Scientist: The target is an HD/PDEase domain-containing protein from Mycobacteriales: MEYTARIDRAITTAAMAHDGQYRKVSGVPYVSHPIGVALITAQYTGNEDAVIAALFHDILEDVSPDIYSADRMRDEFGEHVTEIVANVSEIKSEGGRTRP

The starting binder is a nanobody: DVQLVESGGGLVQPGGSLRLSCAASGRTSSVLMMGWFRQAPGKEREFVVAITRSGRTYDAVSLEGRFTISRDNAKNTVYLQINSLRPEDTAVYYCASSGSLSERYAYIANAYRYWGQGTLVTVSS

Folding the sequences together gives this model.
């Protein structure tokens, strides 16, 4: 999968959205987690929207809508990315307890 | 780009029940959390209940489970069932929606971007 300008913007967006958030035990910036998930996703698909959705997968659950909402995600990355992120978030909540 | 329209308000007797509806239209792909707030005369708007697209609900503990929310995603509509109505439930009830799925922001009015016009519920003998 190629590194595109759109992927670059998505990484920057995720870093901005999660700014000031940290993993509880290690204390590293939280964005390291969705970046890892995105890299794993890229091993299984060439679909850019799916990789971007992996980068964003915790935003709608963890980030204030004043900082980054579904409206802004749709406007900046399209409805398909936004729907994938929303569906992934709903599946996690519906399927049981969210794990750290 | 999202419009919310409440209906079902009116005058009811103490101990009665009422069902409110809120229909969302427009660019509803960003309507993730839908909730109900209420505002009694001279008081601040307070959280009542909210529901996600998957049906996960959050409610105000002080309302003792008398307020039940449900959601019909095919119609982009939420319903508020209010049971065992008391005079202190008299308020304007507002439907609201948010582009967030966070539990932390479900209770916070400022986290909701779109609001309906409100529907009046009056509980009186």

How does it sit?

Colleague: Numbering sequentially along each chain, its CDR1 faces the target's helical A70, D71 and R74, with binder L32 against target L60, A70 and A86. CDR2 reaches target E83, N87 and E90. CDR3 hydrogen-bonds to the backbone of target L60 and A70 and covers the loop at P65, while binder R113 pairs with target D71. All structures and outcomes here are predictions from a model, untested by experiment.

Scientist: What do the binder mutations S54N and Y105T do?

Colleague: The variant scores far below the starting design. S54 hydrogen-bonds to target E90, and Y105 lies across target S64 and P65. Threonine may be too small to cover that loop, but the variant has no reliable placement, so its contacts cannot be read.

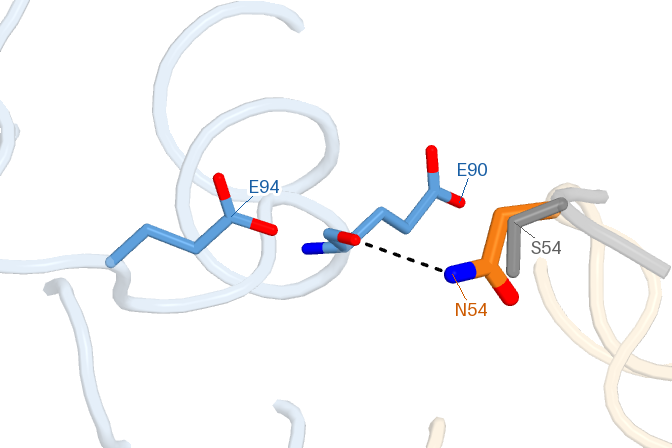
S54N near target E90 and E94, with the old side chain gray, the new one orange and target residues blue. Here and below, any dashes link polar atoms that lie close in one sampled model; a bond that most other predictions lack is treated as absent in the text.

Scientist: And L32A with S100P?

Colleague: That is predicted to be severely damaging, with no dependable binding mode. Alanine would shrink the hydrophobic contact L32 makes with target L60, A70 and A86. Proline replaces a serine beside target P65 and could distort a stretch that binds through its backbone.

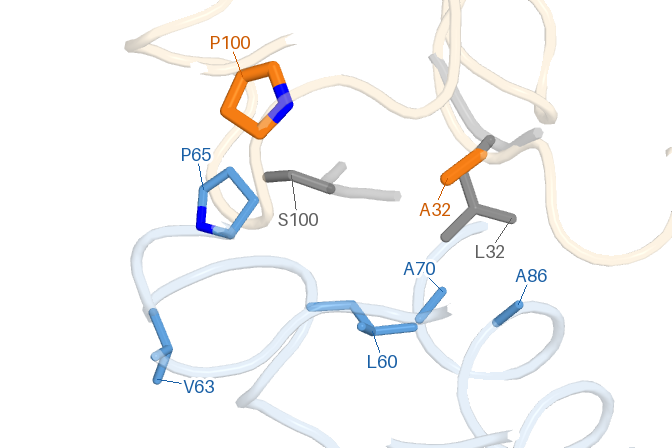
L32A and S100P overlaid on the earlier pose, with target L60, P65, A70 and A86.

Scientist: How about L32Y, S102L and N110E?

Colleague: The modelled interface deteriorates sharply, leaving the placement uncertain. Tyrosine may overfill the space around L32. Leucine lacks the hydroxyl with which S102 bonds to the backbone of target E61. N110 only grazes target D66, where glutamate could add charge repulsion.

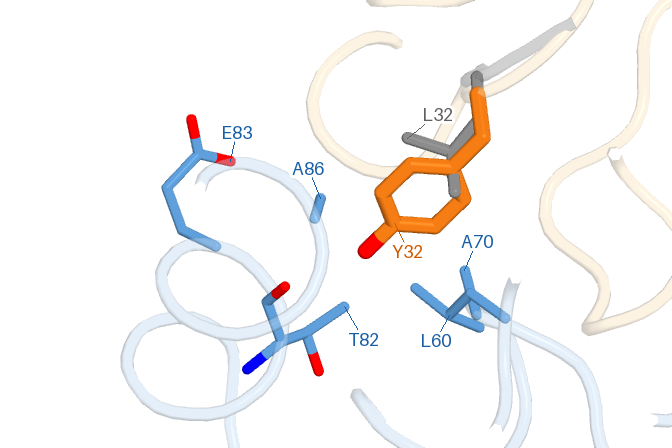
L32Y overlaid on the earlier pose, with target L60, A70, E83 and A86.

Scientist: What happens with T52N, R53F and R104Y?

Colleague: This is expected to be a much weaker binder, and it cannot be placed reliably. T52 hydrogen-bonds to target E90, while R53 forms a salt bridge with target E83 and a hydrogen bond with N87. Phenylalanine's ring can do neither. R104 has no lasting contact, so I suspect the CDR2 mutations, though nothing isolates them.

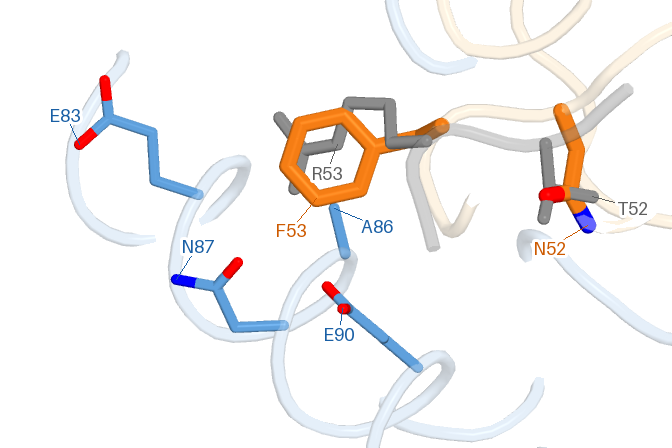
R53F and T52N beside target E83, A86, N87 and E90.

Scientist: What about L32A with R53K?

Colleague: It too scores far below the start, without a trustworthy pose. Lysine keeps the positive charge facing target E83 but lacks arginine's reach and broad hydrogen-bonding group. Still, L32A appears in both this failure and an earlier one, so losing the leucine might be enough.

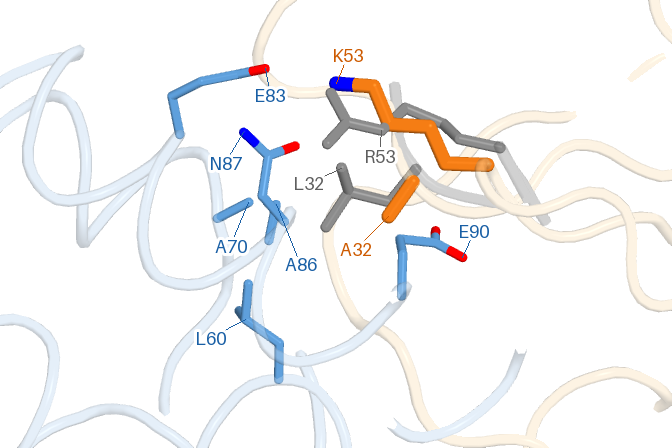
L32A and R53K overlaid on the earlier pose, with target L60, A70, E83 and N87.

Scientist: Take T52N, G99S and L101M.

Colleague: Together they are expected to hurt badly, and no clear docking emerges. G99 and L101 make backbone-to-backbone hydrogen bonds with target A70 and L60 respectively. A side chain at 99 could crowd that close approach, and methionine may fit less snugly between target L60 and E90. T52N also alters a hydrogen-bond partner of E90.

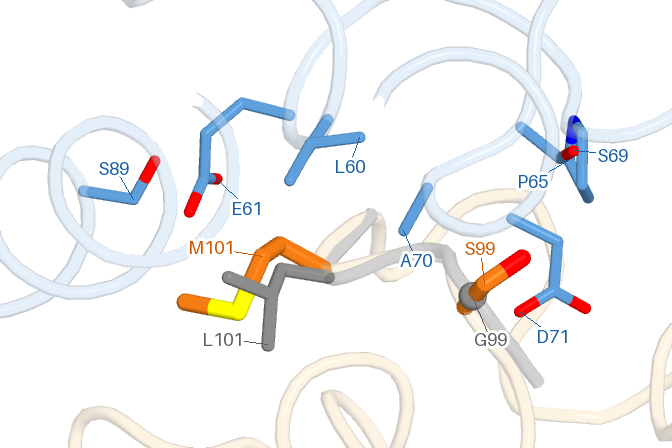
L101M and G99S near target L60, E61, A70 and D71.

Scientist: And S54L, S98R and S102N?

Colleague: Heavy damage is predicted, with the pose unresolved. Leucine puts a bulky nonpolar group against target E90, and arginine needs far more room than S98, which just brushes target P65. Asparagine may not reproduce the short bond from S102 to the backbone of target E61.

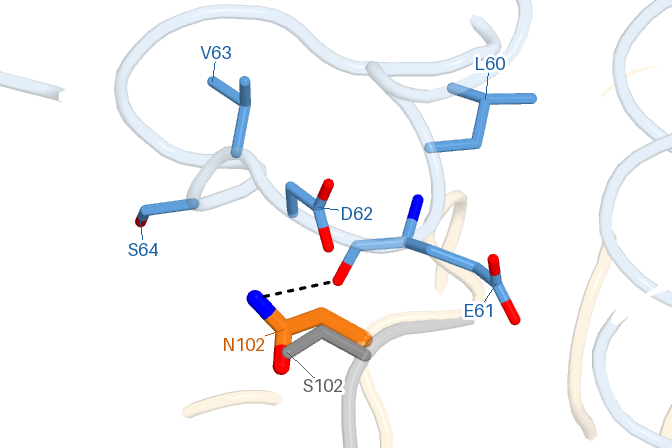
S102N beside target L60, E61, D62 and V63.

Scientist: What does V31Y with S54G give?

Colleague: The modelled interface improves, and this variant becomes the incumbent. Neither residue at 31 touches the target consistently. G54 gives up serine's side-chain contacts with target E90 but keeps the backbone hydrogen bond. Since asparagine and leucine appear in failures, compactness may matter more here than the hydroxyl. CDR1 also adjusts: S29 gains contact with target A70 and D71, S30 bonds to D71 through its backbone but loses some packing, and R27 loses its salt bridge to target E79.

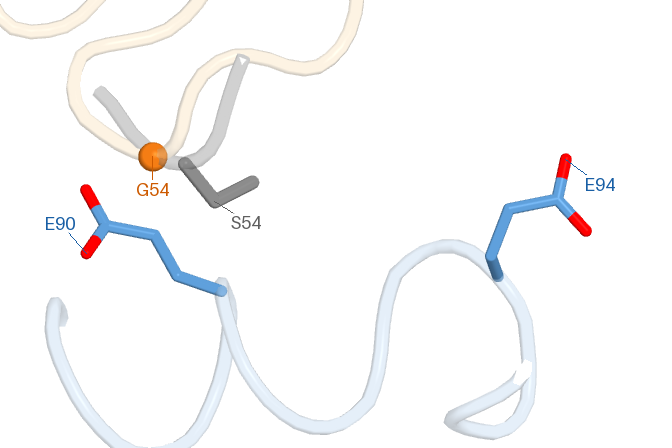
S54G next to target E90 and E94.

Scientist: On that background, Y105W and A111G?

Colleague: The pair scores far below the incumbent and yields no credible pose. Tryptophan remains aromatic but may be too wide for the place Y105 occupies on target S64 and P65. A111 only skims P65, so its methyl group has little contact to lose.

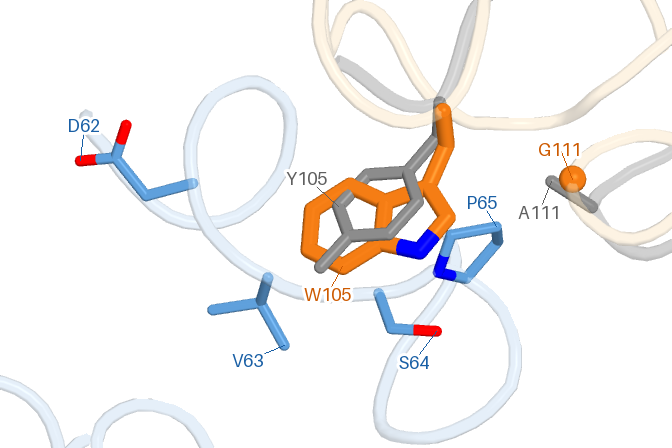
Y105W and A111G near target V63, S64 and P65.

Scientist: How do S29Y, R56G and S102A fare?

Colleague: A much weaker binder is expected, with no secure placement. S29 now hydrogen-bonds to target D71 beside A70 and R74, where tyrosine may not fit. Glycine removes the side chain R56 rests on target E94. Alanine deletes the S102 hydroxyl, which suggests, alongside the other replacements, that serine suits the backbone of target E61.

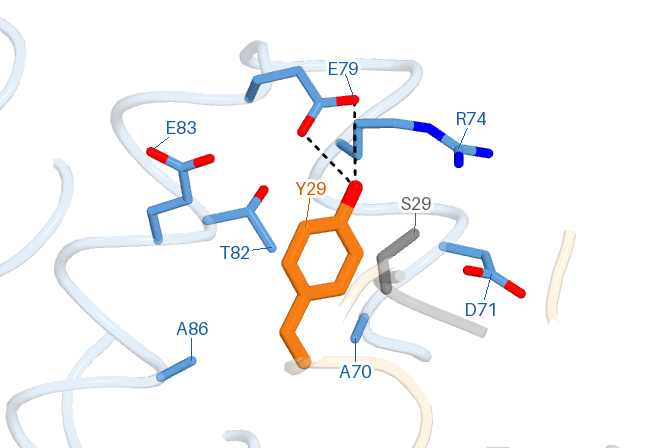
S29Y near target A70, D71, R74 and E79.

Scientist: And S29A, R56N and S100E?

Colleague: These are predicted to be highly damaging, and the docking is again uncertain. Alanine cannot make the side-chain bond from S29 to target D71. In the incumbent, S100 bonds to the backbone of target L60, a close fit for glutamate. Removing a positive charge and adding a negative one probably also suits this acidic surface poorly.

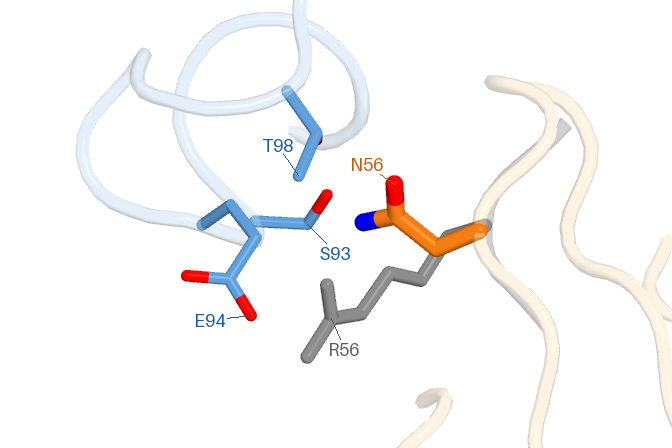
R56N overlaid on the earlier pose, with target S93, E94 and T98.

Scientist: What of L32V, R53N and A111L?

Colleague: The variant scores below the incumbent and adopts a different pose. V32 loses leucine's contacts with target A70 and A86, and N53 loses arginine's salt bridges to target E83 and E90. L111 instead lies against target G36, V37 and I40. Weakened anchors and a new hydrophobic side chain may together favor that other site.

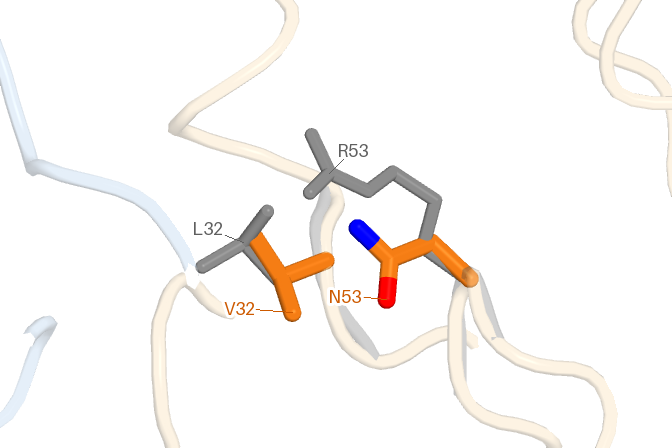
R53N and L32V with the old binder overlaid on the new pose, where no target residue is near enough to draw.

Scientist: Suppose we make Y31V, R104K and A111G.

Colleague: That is expected to help, and it takes over as the incumbent. Positions 31 and 104 stay clear of the target, and G111 skims target P65 as alanine does, so these contacts do not explain the gain. The pose shifts: S30 regains its packing against target A70 and D71 and bonds to R74, while S29 lets go of A70 and D71. With valine restored, Y31 is evidently dispensable. A111G succeeding here also points toward Y105W as the problem in their earlier pairing.

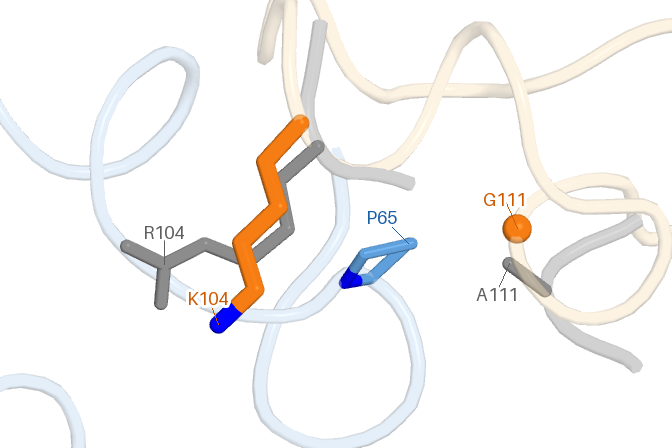
A111G and R104K, with target P65.

Scientist: What about Y58F with Y107R?

Colleague: The combination is predicted to be advantageous and is carried forward as the incumbent. Neither position contacts the target steadily, before or after. However, binder R56 trades its hydrogen bond to the backbone of target S93 for a salt bridge with E61. That rearrangement, or extra positive charge near an acidic target, might account for the gain, but neither mutation is tried alone.

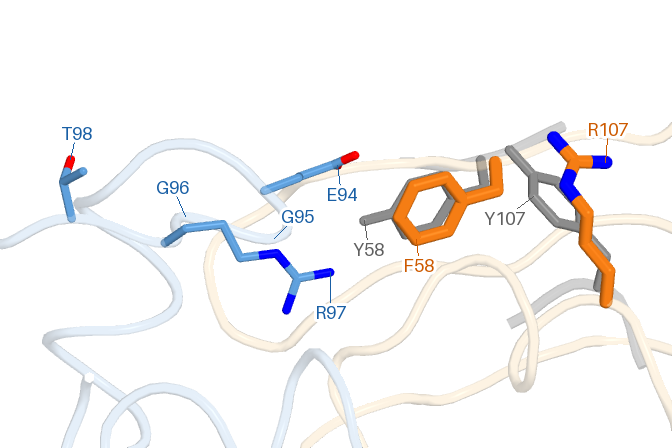
Y107R and Y58F, with the target stretch from E94 to T98.

Scientist: And S30Y with L101Y?

Colleague: The modelled interface deteriorates greatly. Y30 reaches target T82 and the backbone of E79 but forfeits serine's hydrogen bonds to D71 and R74. Y101 keeps its backbone bond to target L60 and bonds to E90, yet no longer nestles against L60 and A86. Binder T52 and G54 lose their bonds to E90, and L32 loses L60. The rings seem to win new contacts by displacing better ones.

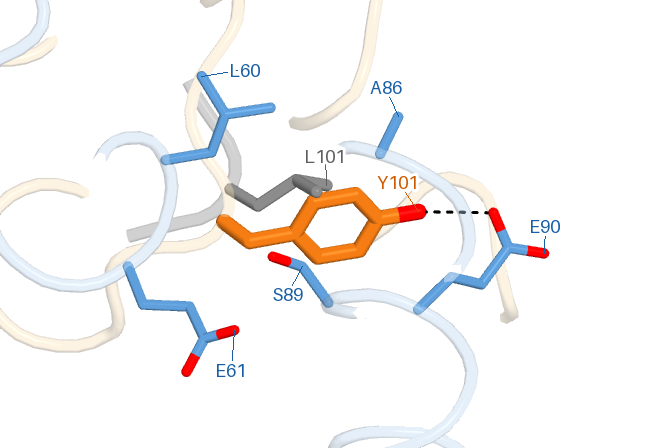
L101Y among target L60, A86, S89 and E90.

Scientist: How does Y105N with G111N compare?

Colleague: It scores far below the incumbent. N105 still meets target P65 but loses S64, while N111 presses more closely on P65 than glycine does. An amide probably replaces tyrosine's flat surface poorly, though crowding at 111 could contribute.

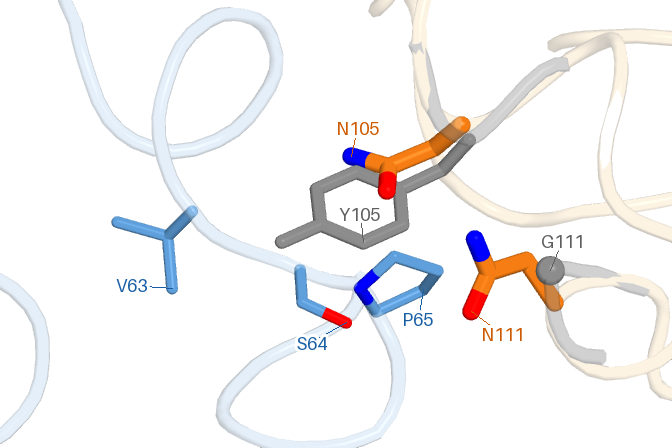
Y105N and G111N beside target V63, S64 and P65.

Scientist: And S30Q with R56K?

Colleague: They are expected to hurt considerably. Q30 touches target D71 and R74 without serine's hydrogen bonds. K56 loses arginine's salt bridges to target E61 and E90 and merely brushes S93. Binder R53 gains a bridge to E90, but T52 loses its bond there. Keeping polarity and charge seems insufficient when the geometry changes.

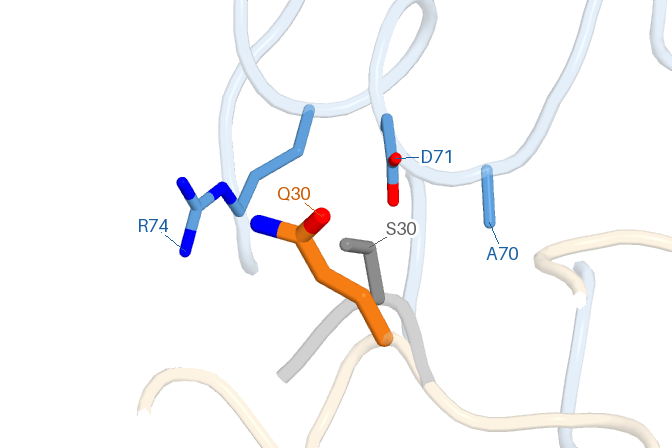
S30Q facing target A70, D71 and R74.

Scientist: Which design is best overall?

Colleague: The incumbent carrying S54G, Y58F, R104K, Y107R and A111G. It scores far above the start, with a confidently predicted interface.

Its sequence is: DVQLVESGGGLVQPGGSLRLSCAASGRTSSVLMMGWFRQAPGKEREFVVAITRGGRTFDAVSLEGRFTISRDNAKNTVYLQINSLRPEDTAVYYCASSGSLSEKYARIANGYRYWGQGTLVTVSS

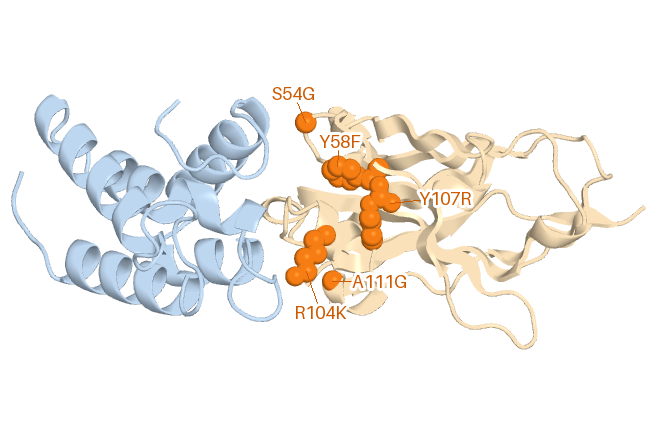
The final complex, target pale blue and binder pale orange, with side chains that differ from the start as orange spheres.

Scientist: So what does this target want from a binder?

Colleague: The predictions favor leucines at binder 32 and 101 against the hydrophobic patch around target L60 and A86. They favor compact residues at 99, 100 and 102, letting CDR3 hydrogen-bond to the target backbone at A70 and L60, and tyrosine at 105 over target S64 and P65. Around these, serine at binder 30 bonds to target D71 and R74, and T52 and the backbone of G54 hold target E90. Arginines meet the acidic rim: binder R27 with target D75, R53 with E83, R56 with E61 and E90, and R113 with D71.

They disfavor resizing the leucines, putting bulk at 30, 54 or 102, replacing Y105 or the arginines at 53 and 56, and adding acidic side chains. Because mutations come in groups, these single-position preferences are inferences. The predicted gains come from changes at or beyond the edge of the interface that leave its central side chains in place.